The binder covers a mixed surface on a DUF2787 domain-containing protein from Vibrio. A helical stretch presents hydrophobic side chains with charged ones at its edge, and beside it lie short lengths of strand and an acidic, glycine-containing loop. The binder, an 80-residue minibinder, lays two helices across these features. All structures and outcomes described here come from computation rather than measurement.

Target sequence: MQTLSNLGIQPTIFPISKVLKSHLNERLSQYLQASNPAVLSPQTQSITFNFKDTSYTAEEGGFHPVEIMLKRTDSNQPWTLAYITDFAYLGRVYPELERCLDFDFQSGSCFLFPACYWQSLKNNKHASELYALWETAFLQYLEMDSYNQISVRLL

Starting binder: MSSSSDSSEARKVKKRIIAVIKLFIIAWIQYFKRIKGSGDDPDSSDIFLFIVTHLRDPARYVRKMIREFVSDPSSEEEED

This is the structural model for those sequences.
């Protein structure tokens, strides 16, 4: 095992698991090992992970794409979880990939299909319970290699 | 020799099926605990919504894979 990156992700309004954080660290480390240089630039302020099942379609089903973004304001600041977004084909007439669940920790809001509006994360038992179920599912899908296209974008 | 490669893919499909089934069981257990404890409307429960919105697409994938295994004798896999 080469040197593993340690993102030191700050706590969130409701807990995210150490297992999820470990997966993000491992994916970043794998990406950096394939990069030149194989280190995270001090100027990098965002890391976006995208998890995709390329066989997922409205007709056949599959595993929802997921995007997770980490941010820091500068190289001296800790990383924070900006958002976790789950997408799905939800339309009936012209199904397009749309936001299904969005936990926006940066703004303190969430989008929870089928509600068609953003609501606060603060004191939101509904959101915290859905997140716990969602995280359990996502981690299972990761362990079973359900995403065949995983990408990392640094900005 | 090429059948060992097919066996590996079949093992991945089985693991995905098991994972989806486990998630259904976990979600239904949590759903019934919540209804028993609070008497919430079953149809408006966030756990019920999770089942019908987020487990729907993985479940459809599982149904497709089972269908393809049954229809294609050449895709039969070695157990263990």
């Amino acid at each position: 095992m080469q040197t593993l990156s340690n993102l030191g992700i700050q706590p969130t309004i409701f807990p995210i698991s150490k297992v999820l954080k470990s997966h993000l660290n491992e994916r970043l480390s794998q990406y950096l090992q394939a990069s030149n240089p194989a280190v995270l630039s001090p100027q990098t302020q965002s890391i976006t992970f995208n998890f995709k099942d390329t066989s997922y379609t409205a007709e056949e089903g599959g595993f929802h794409p997921v995007e997770i973004m980490l941010k820091r304001t500068d190289s001296n600041q800790p990383w924070t979880l900006a958002y976790i977004t789950d997408f799905a084909y939800l339309g009936r007439v012209y199904p397009e990939l749309e936001r299904c669940l969005d936990f926006d920790f940066q703004s303190g809001s969430c989008f929870l299909f089928p509600a068609c509006y953003w609501q606060s994360l603060k004191n939101n038992k509904h959101a915290s319970e859905l997140y716990a179920l969602w995280e359990t599912a996502f981690l299972q899908y990761l362990e079973m290699d359900s995403y065949n296209q995983i990408s990392v974008r640094l900005l | 020799m090429s059948s060992s490669s097919d066996s590996s893919e079949a093992r991945k499909v089985k693991k995905r099926i098991i994972a989806v089934i486990k998630l259904f069981i976990i979600a239904w257990i949590q759903y019934f605990k919540r209804i028993k404890g609070s008497g919430d409307d079953p149809d408006s429960s966030d756990i019920f919504l999770f089942i019908v919105t987020h487990l729907r697409d993985p479940a459809r994938y599982v149904r497709k894979m089972i269908r393809e295994f049954v229809s294609d004798p050449s895709s039969e896999e070695e157990e263990d």

At the start, the binder's first helix rests L23 against the target's T136, A137, Q140 and Y141, and pairs R34 with the target's E129. Its second helix sets F50 against the target's L130, L133 and W134, while D57, R60 and Y61 meet the acidic loop. Each trial makes swaps in the binder and is compared with the parent, the best design up to that point.

Trial 1 makes the swaps I17R and S38E, and the predicted effect is strongly negative. Neither original residue touches the target steadily, and the variant cannot be placed with confidence, so contacts offer no explanation. The starting design remains the parent.

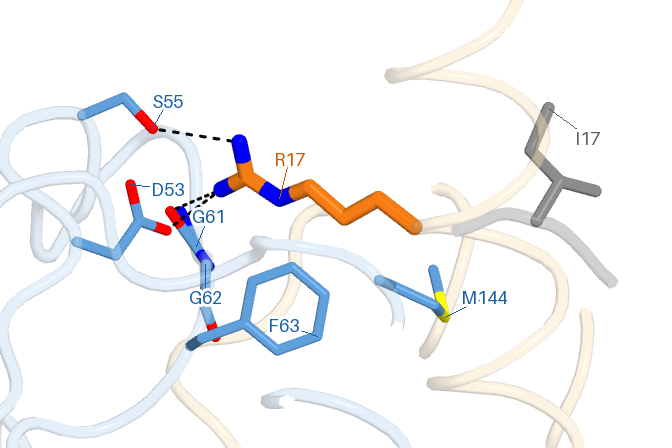
The I17R swap near the target's F63 and M144, with the old side chain in gray, the new one in orange and target residues in blue. The close-ups each come from a single predicted structure, whose polar contacts are dashed; the text follows the consensus of the predictions, so the two can differ.

Trial 2 tries W28F and I47L, with a neutral predicted effect. Position 28 has no steady contact with either aromatic ring. I47 lies against the target's L133, a contact the leucine gives up at no evident cost. Neither swap is kept.

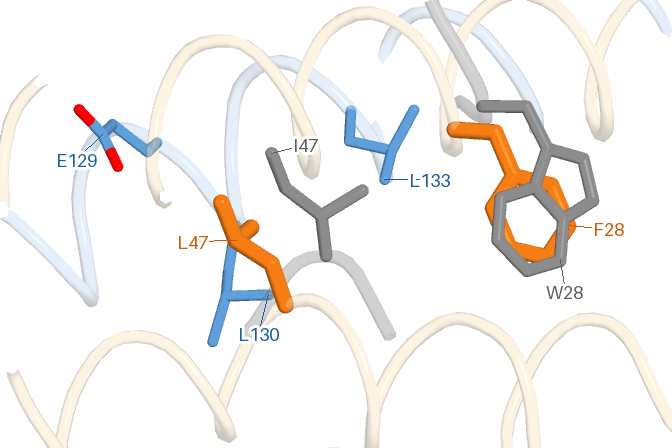
I47L and W28F, with the target's E129, L130 and L133.

For trial 3, which combines M1G, I26G and A27K, the predicted effect is negative. None of the replaced residues has a steady target contact, and the new pose is uncertain. Glycine at position 26 could destabilize the first helix, but this is conjecture. The parent stands.

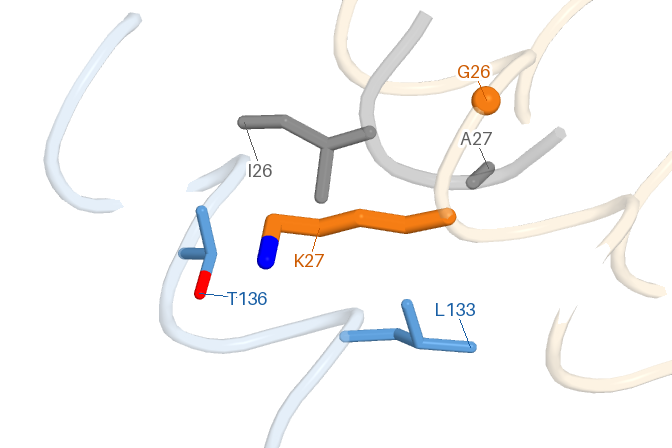
A27K and I26G, with the target's L133 and T136.

K15P, L23Q and R60Y make up trial 4, whose predicted effect is strongly negative. In the parent, K15 touches the target's M144, L23 sits against the target's helix, and R60 hydrogen-bonds to the backbone of the target's A58 and E59. The variant has no reliable placement and is dropped. Proline disrupts helices, glutamine makes a hydrophobic contact polar, and tyrosine lacks arginine's charged tip, so any of the swaps could be responsible.

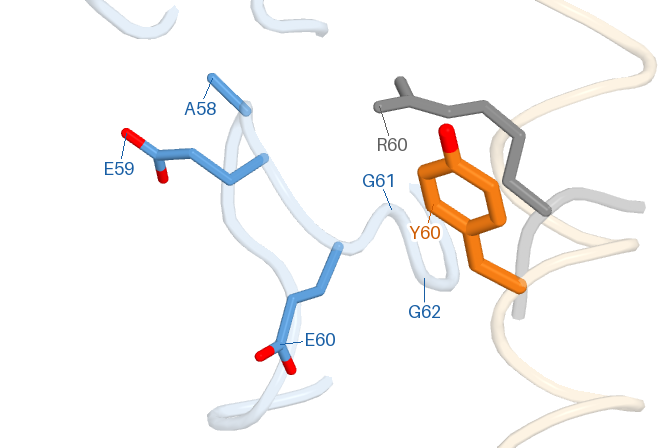
R60Y beside the target's loop from A58 to G62.

Trial 5 introduces S38E, D43E and D46A, and the predicted effect is positive. D46 hydrogen-bonds to the target's H126 but holds a negative charge near the target's E129. Alanine gives up the bond and nestles against the target's H126, E129 and L130. Relief of repulsion is a plausible reason, although the new E43 itself approaches that glutamate. E38 makes no steady contact, and its presence here points suspicion for trial 1 toward I17R. All three swaps pass into the new parent.

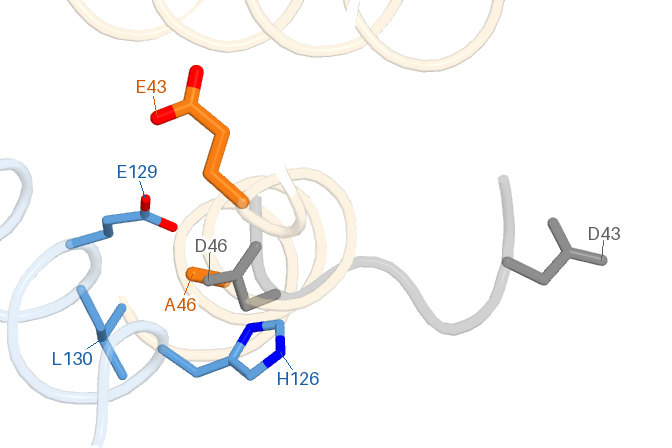
D46A and D43E, with the target's H126, E129 and L130.

Trial 6 pairs D41E with R56L, to negative predicted effect. Position 41, in a binder loop, has no steady contact before or after. R56 only brushes the target's Y89, and leucine loses even that, while the binder's H54 gains contact with the target's C100 and L101. These small changes do not clearly explain the decline, and the parent is retained.

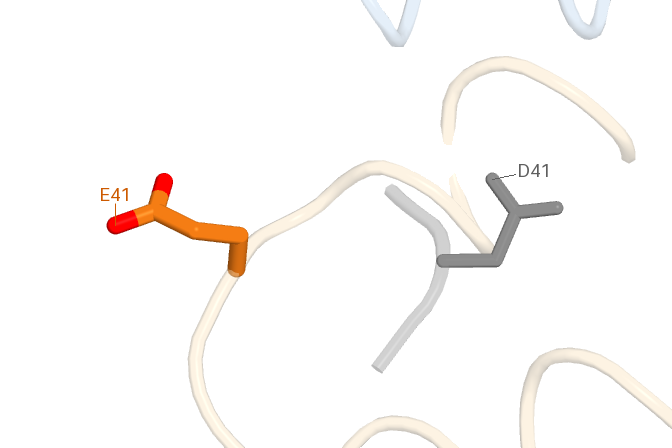
D41E, with the old binder laid onto the new pose and no target residue near enough to draw.

With V20M and T53F in trial 7, the predicted effect is negligible. Methionine exchanges valine's contact with the target's F63 for a glancing one with Y141. Phenylalanine at 53 keeps the target's F113 and also reaches P114. Gains and losses may cancel, and neither larger side chain is adopted.

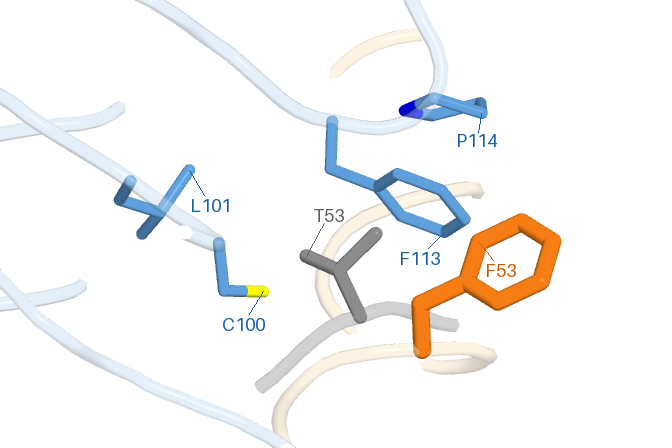
T53F, with the target's C100, L101, F113 and P114.

The swaps in trial 8 are R16A and R60D, and their predicted effect is negative. R16 lies against the target's F63 and S146 and hydrogen-bonds to the backbone of D145, whereas alanine only grazes the target's M144. Aspartate at 60 loses arginine's bonds to the target's A58 and E59 backbone and puts a negative charge by an acidic loop. Either loss could matter, and both arginines stay.

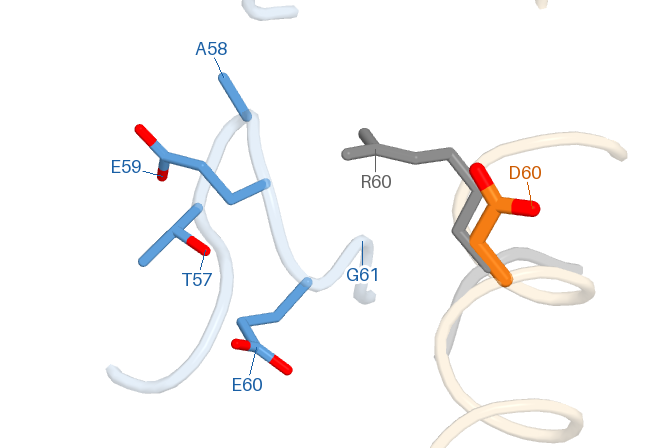
R60D beside the target's loop from T57 to G61.

Trial 9, with S44T and A59S, has essentially no predicted effect. Neither original residue has a steady contact. The threonine just reaches the target's H126 and the new serine makes no steady contact, so these conservative swaps change little. The parent is unchanged.

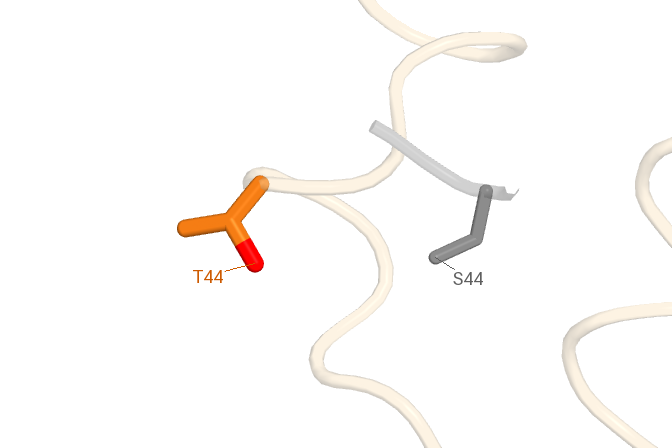
S44T, with the old binder laid onto the new pose and no target residue within drawing range.

In trial 10, P58L and K64R have a positive predicted effect. Lysine at 64 merely rests against the target's E60. Arginine keeps that contact and hydrogen-bonds to the target's S55 and the backbone of E60 and G61, as suits a guanidinium group with several donors. Leucine at 58 keeps the target's F63, loses Y141, and may favor a more regular helix than proline does. The pose shifts, bringing the binder's R16 to the target's Q140 and E143. The swaps cannot be credited separately, and both enter the parent.

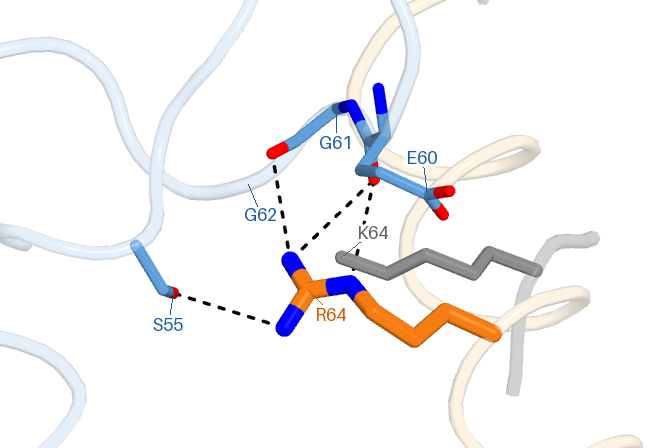
K64R, with the target's S55, E60, G61 and G62.

Trial 11 tests F24K and R60L, and the predicted effect is negative. F24 touches the target's A137; in a shifted pose, lysine also reaches Y141 and hydrogen-bonds to Q140. Leucine at 60 lies along the target's E60 and G61 but cannot keep arginine's bond to the A58 backbone. That loss, or the cost of placing a charge on a partly hydrophobic face, may outweigh the added contacts. The variant is set aside.

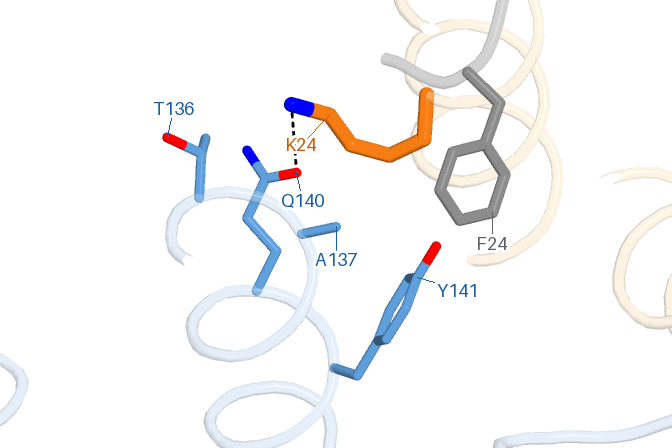
F24K, with the old binder laid onto the new pose and the target's T136, A137, Q140 and Y141 drawn.

I51M and R56V follow in trial 12, with a strongly negative predicted effect. Methionine loses isoleucine's faint contact with the target's L133. In this parent R56 hydrogen-bonds to the backbone of the target's Y89, which a valine side chain cannot do. Valine also favors helices less, making position 56 the likelier cause, though it is not tested alone. Both swaps are discarded.

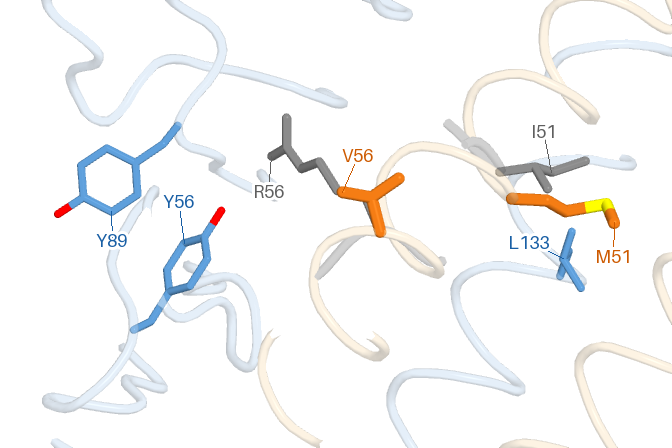
R56V and I51M, with the target's Y56, Y89 and L133.

Trial 13 brings R16F and I51V, for which the predicted effect is negative. Phenylalanine spreads over the target's F63, Q140, Y141 and M144 but gives up arginine's hydrogen bond to Q140 and its contact with E143. Valine at 51 skims the target's L133 just as isoleucine does. The broader aromatic contact may not repay the lost polar one, and the parent stays.

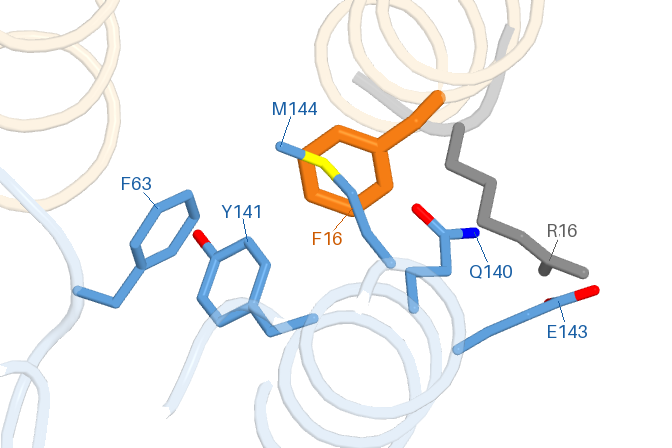
R16F, with the target's F63, Q140, Y141, E143 and M144.

Trial 14 combines R16K, R34L and R56Q, and its predicted effect is strongly negative. Lysine at 16 keeps only the target's M144, leucine at 34 loses the salt bridge to the target's E129, and glutamine at 56 loses the bond to the target's Y89 backbone. Since neither lysine nor glutamine preserves the hydrogen bond, arginine's reach and geometry may matter beyond charge or polarity. Nothing is carried forward.

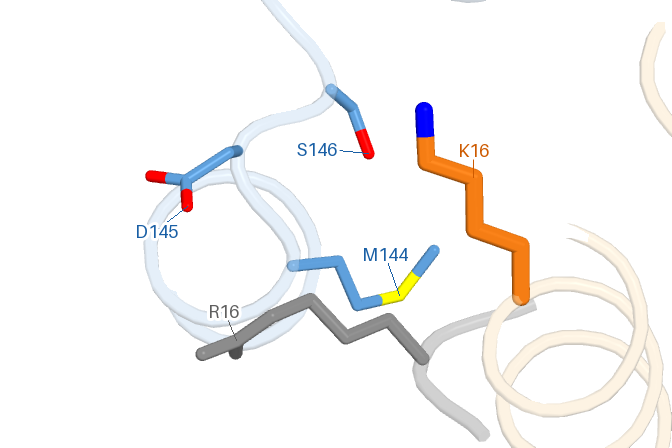
R16K, with the old binder laid onto the new pose and the target's M144, D145 and S146 drawn.

A46K and F50L, in trial 15, give a positive predicted effect. Alanine, by now against the target's L112, becomes a lysine long enough to hydrogen-bond to the target's Y117. Leucine at 50 keeps the target's L101 and L130 and exchanges L133 and W134 for L112 and F113. The pose shifts again: the binder's I21 meets the target's F63 and Y141, while R16 leaves Q140 and E143. The smaller residue at 50 may let the helices settle differently, but its share cannot be separated from the lysine's. This design becomes the parent.

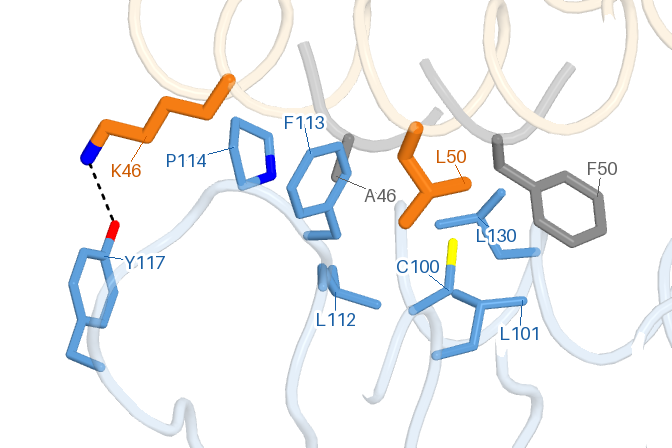
F50L and A46K, with target residues including L101, L112, F113, Y117 and L130.

Trial 16 applies W28F and R60L, and the predicted effect is strongly negative. W28 now lies against the target's L130 and L133, and the smaller phenylalanine holds neither. This may be why a swap tolerated in trial 2, when W28 had no steady contact, accompanies a decline here. However, leucine at 60 again forfeits the bond to the target's A58 backbone, so the cause is ambiguous. The parent is kept.

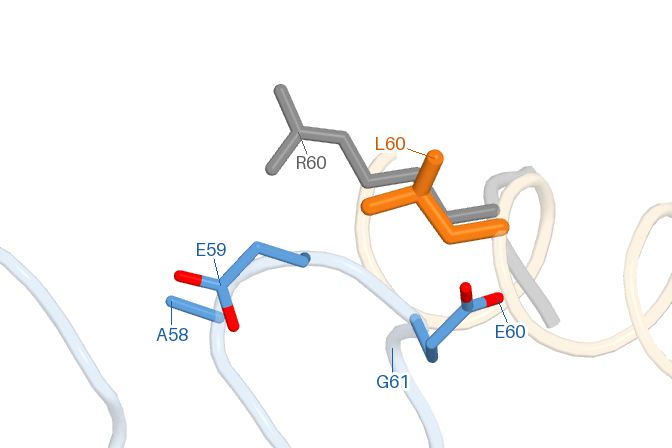
R60L, with the target's A58, E59, E60 and G61.

For W28F with Y61N in trial 17, the predicted effect is strongly negative. The swaps remove the tryptophan from the target's L130 and L133 and the tyrosine ring from its G62 and F63. No dependable pose emerges, so lost aromatic packing is only an inferred cause. The parent is not replaced.

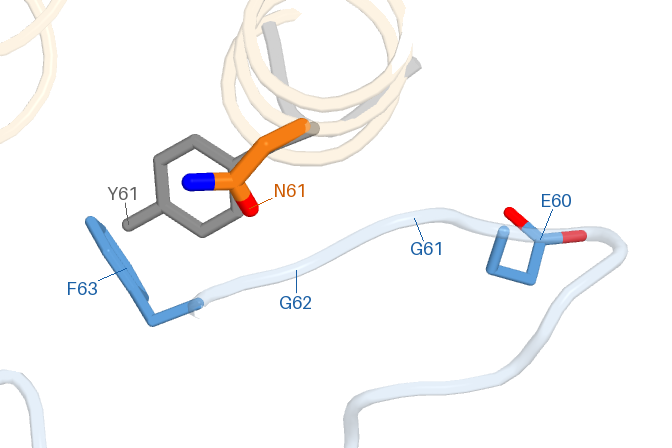
Y61N, with the target's E60, G61, G62 and F63.

The best design overall comes from trial 15. It carries S38E, D43E, D46K, F50L, P58L and K64R, is predicted to be far better than the start, and has a confidently modelled interface.

Final binder: MSSSSDSSEARKVKKRIIAVIKLFIIAWIQYFKRIKGEGDDPESSKIFLLIVTHLRDLARYVRRMIREFVSDPSSEEEED

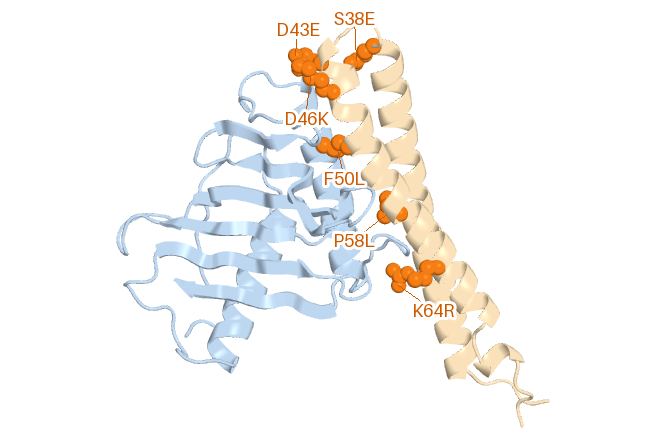
The final complex, with the target in pale blue, the binder in pale orange and side chains that differ from the start as orange spheres.

The predictions favor a hydrophobic center with long polar side chains around it, although swaps made in groups leave individual contributions uncertain. On the binder's first helix, I17, V20, I21 and F24 cover the target's F63 and its helical face from T136 to M144, and the large ring of W28 reaches L130 and L133. On the second, I47, L49 and L50 supply aliphatic contact with the patch formed by the target's L101, L112, F113 and P114, and Y61 lays a ring on its G62 and F63.

At the rim, the favored binder pairs R34 and Y31 with the target's E129, E38 with its K125, and K46 with its Y117. Binder H54 bonds to the target's D86, and D57 to its Y56 and H64. Arginine suits the target's exposed backbone, with binder R56 at Y89 and R60, R63 and R64 along the acidic loop, where binder R67 adds a salt bridge to E60. The predictions argue against replacing the arginines at 56 and 60, putting charges at 17 or 24, shrinking the aromatics at 28 and 61 in this pose, or introducing proline or glycine into the first helix.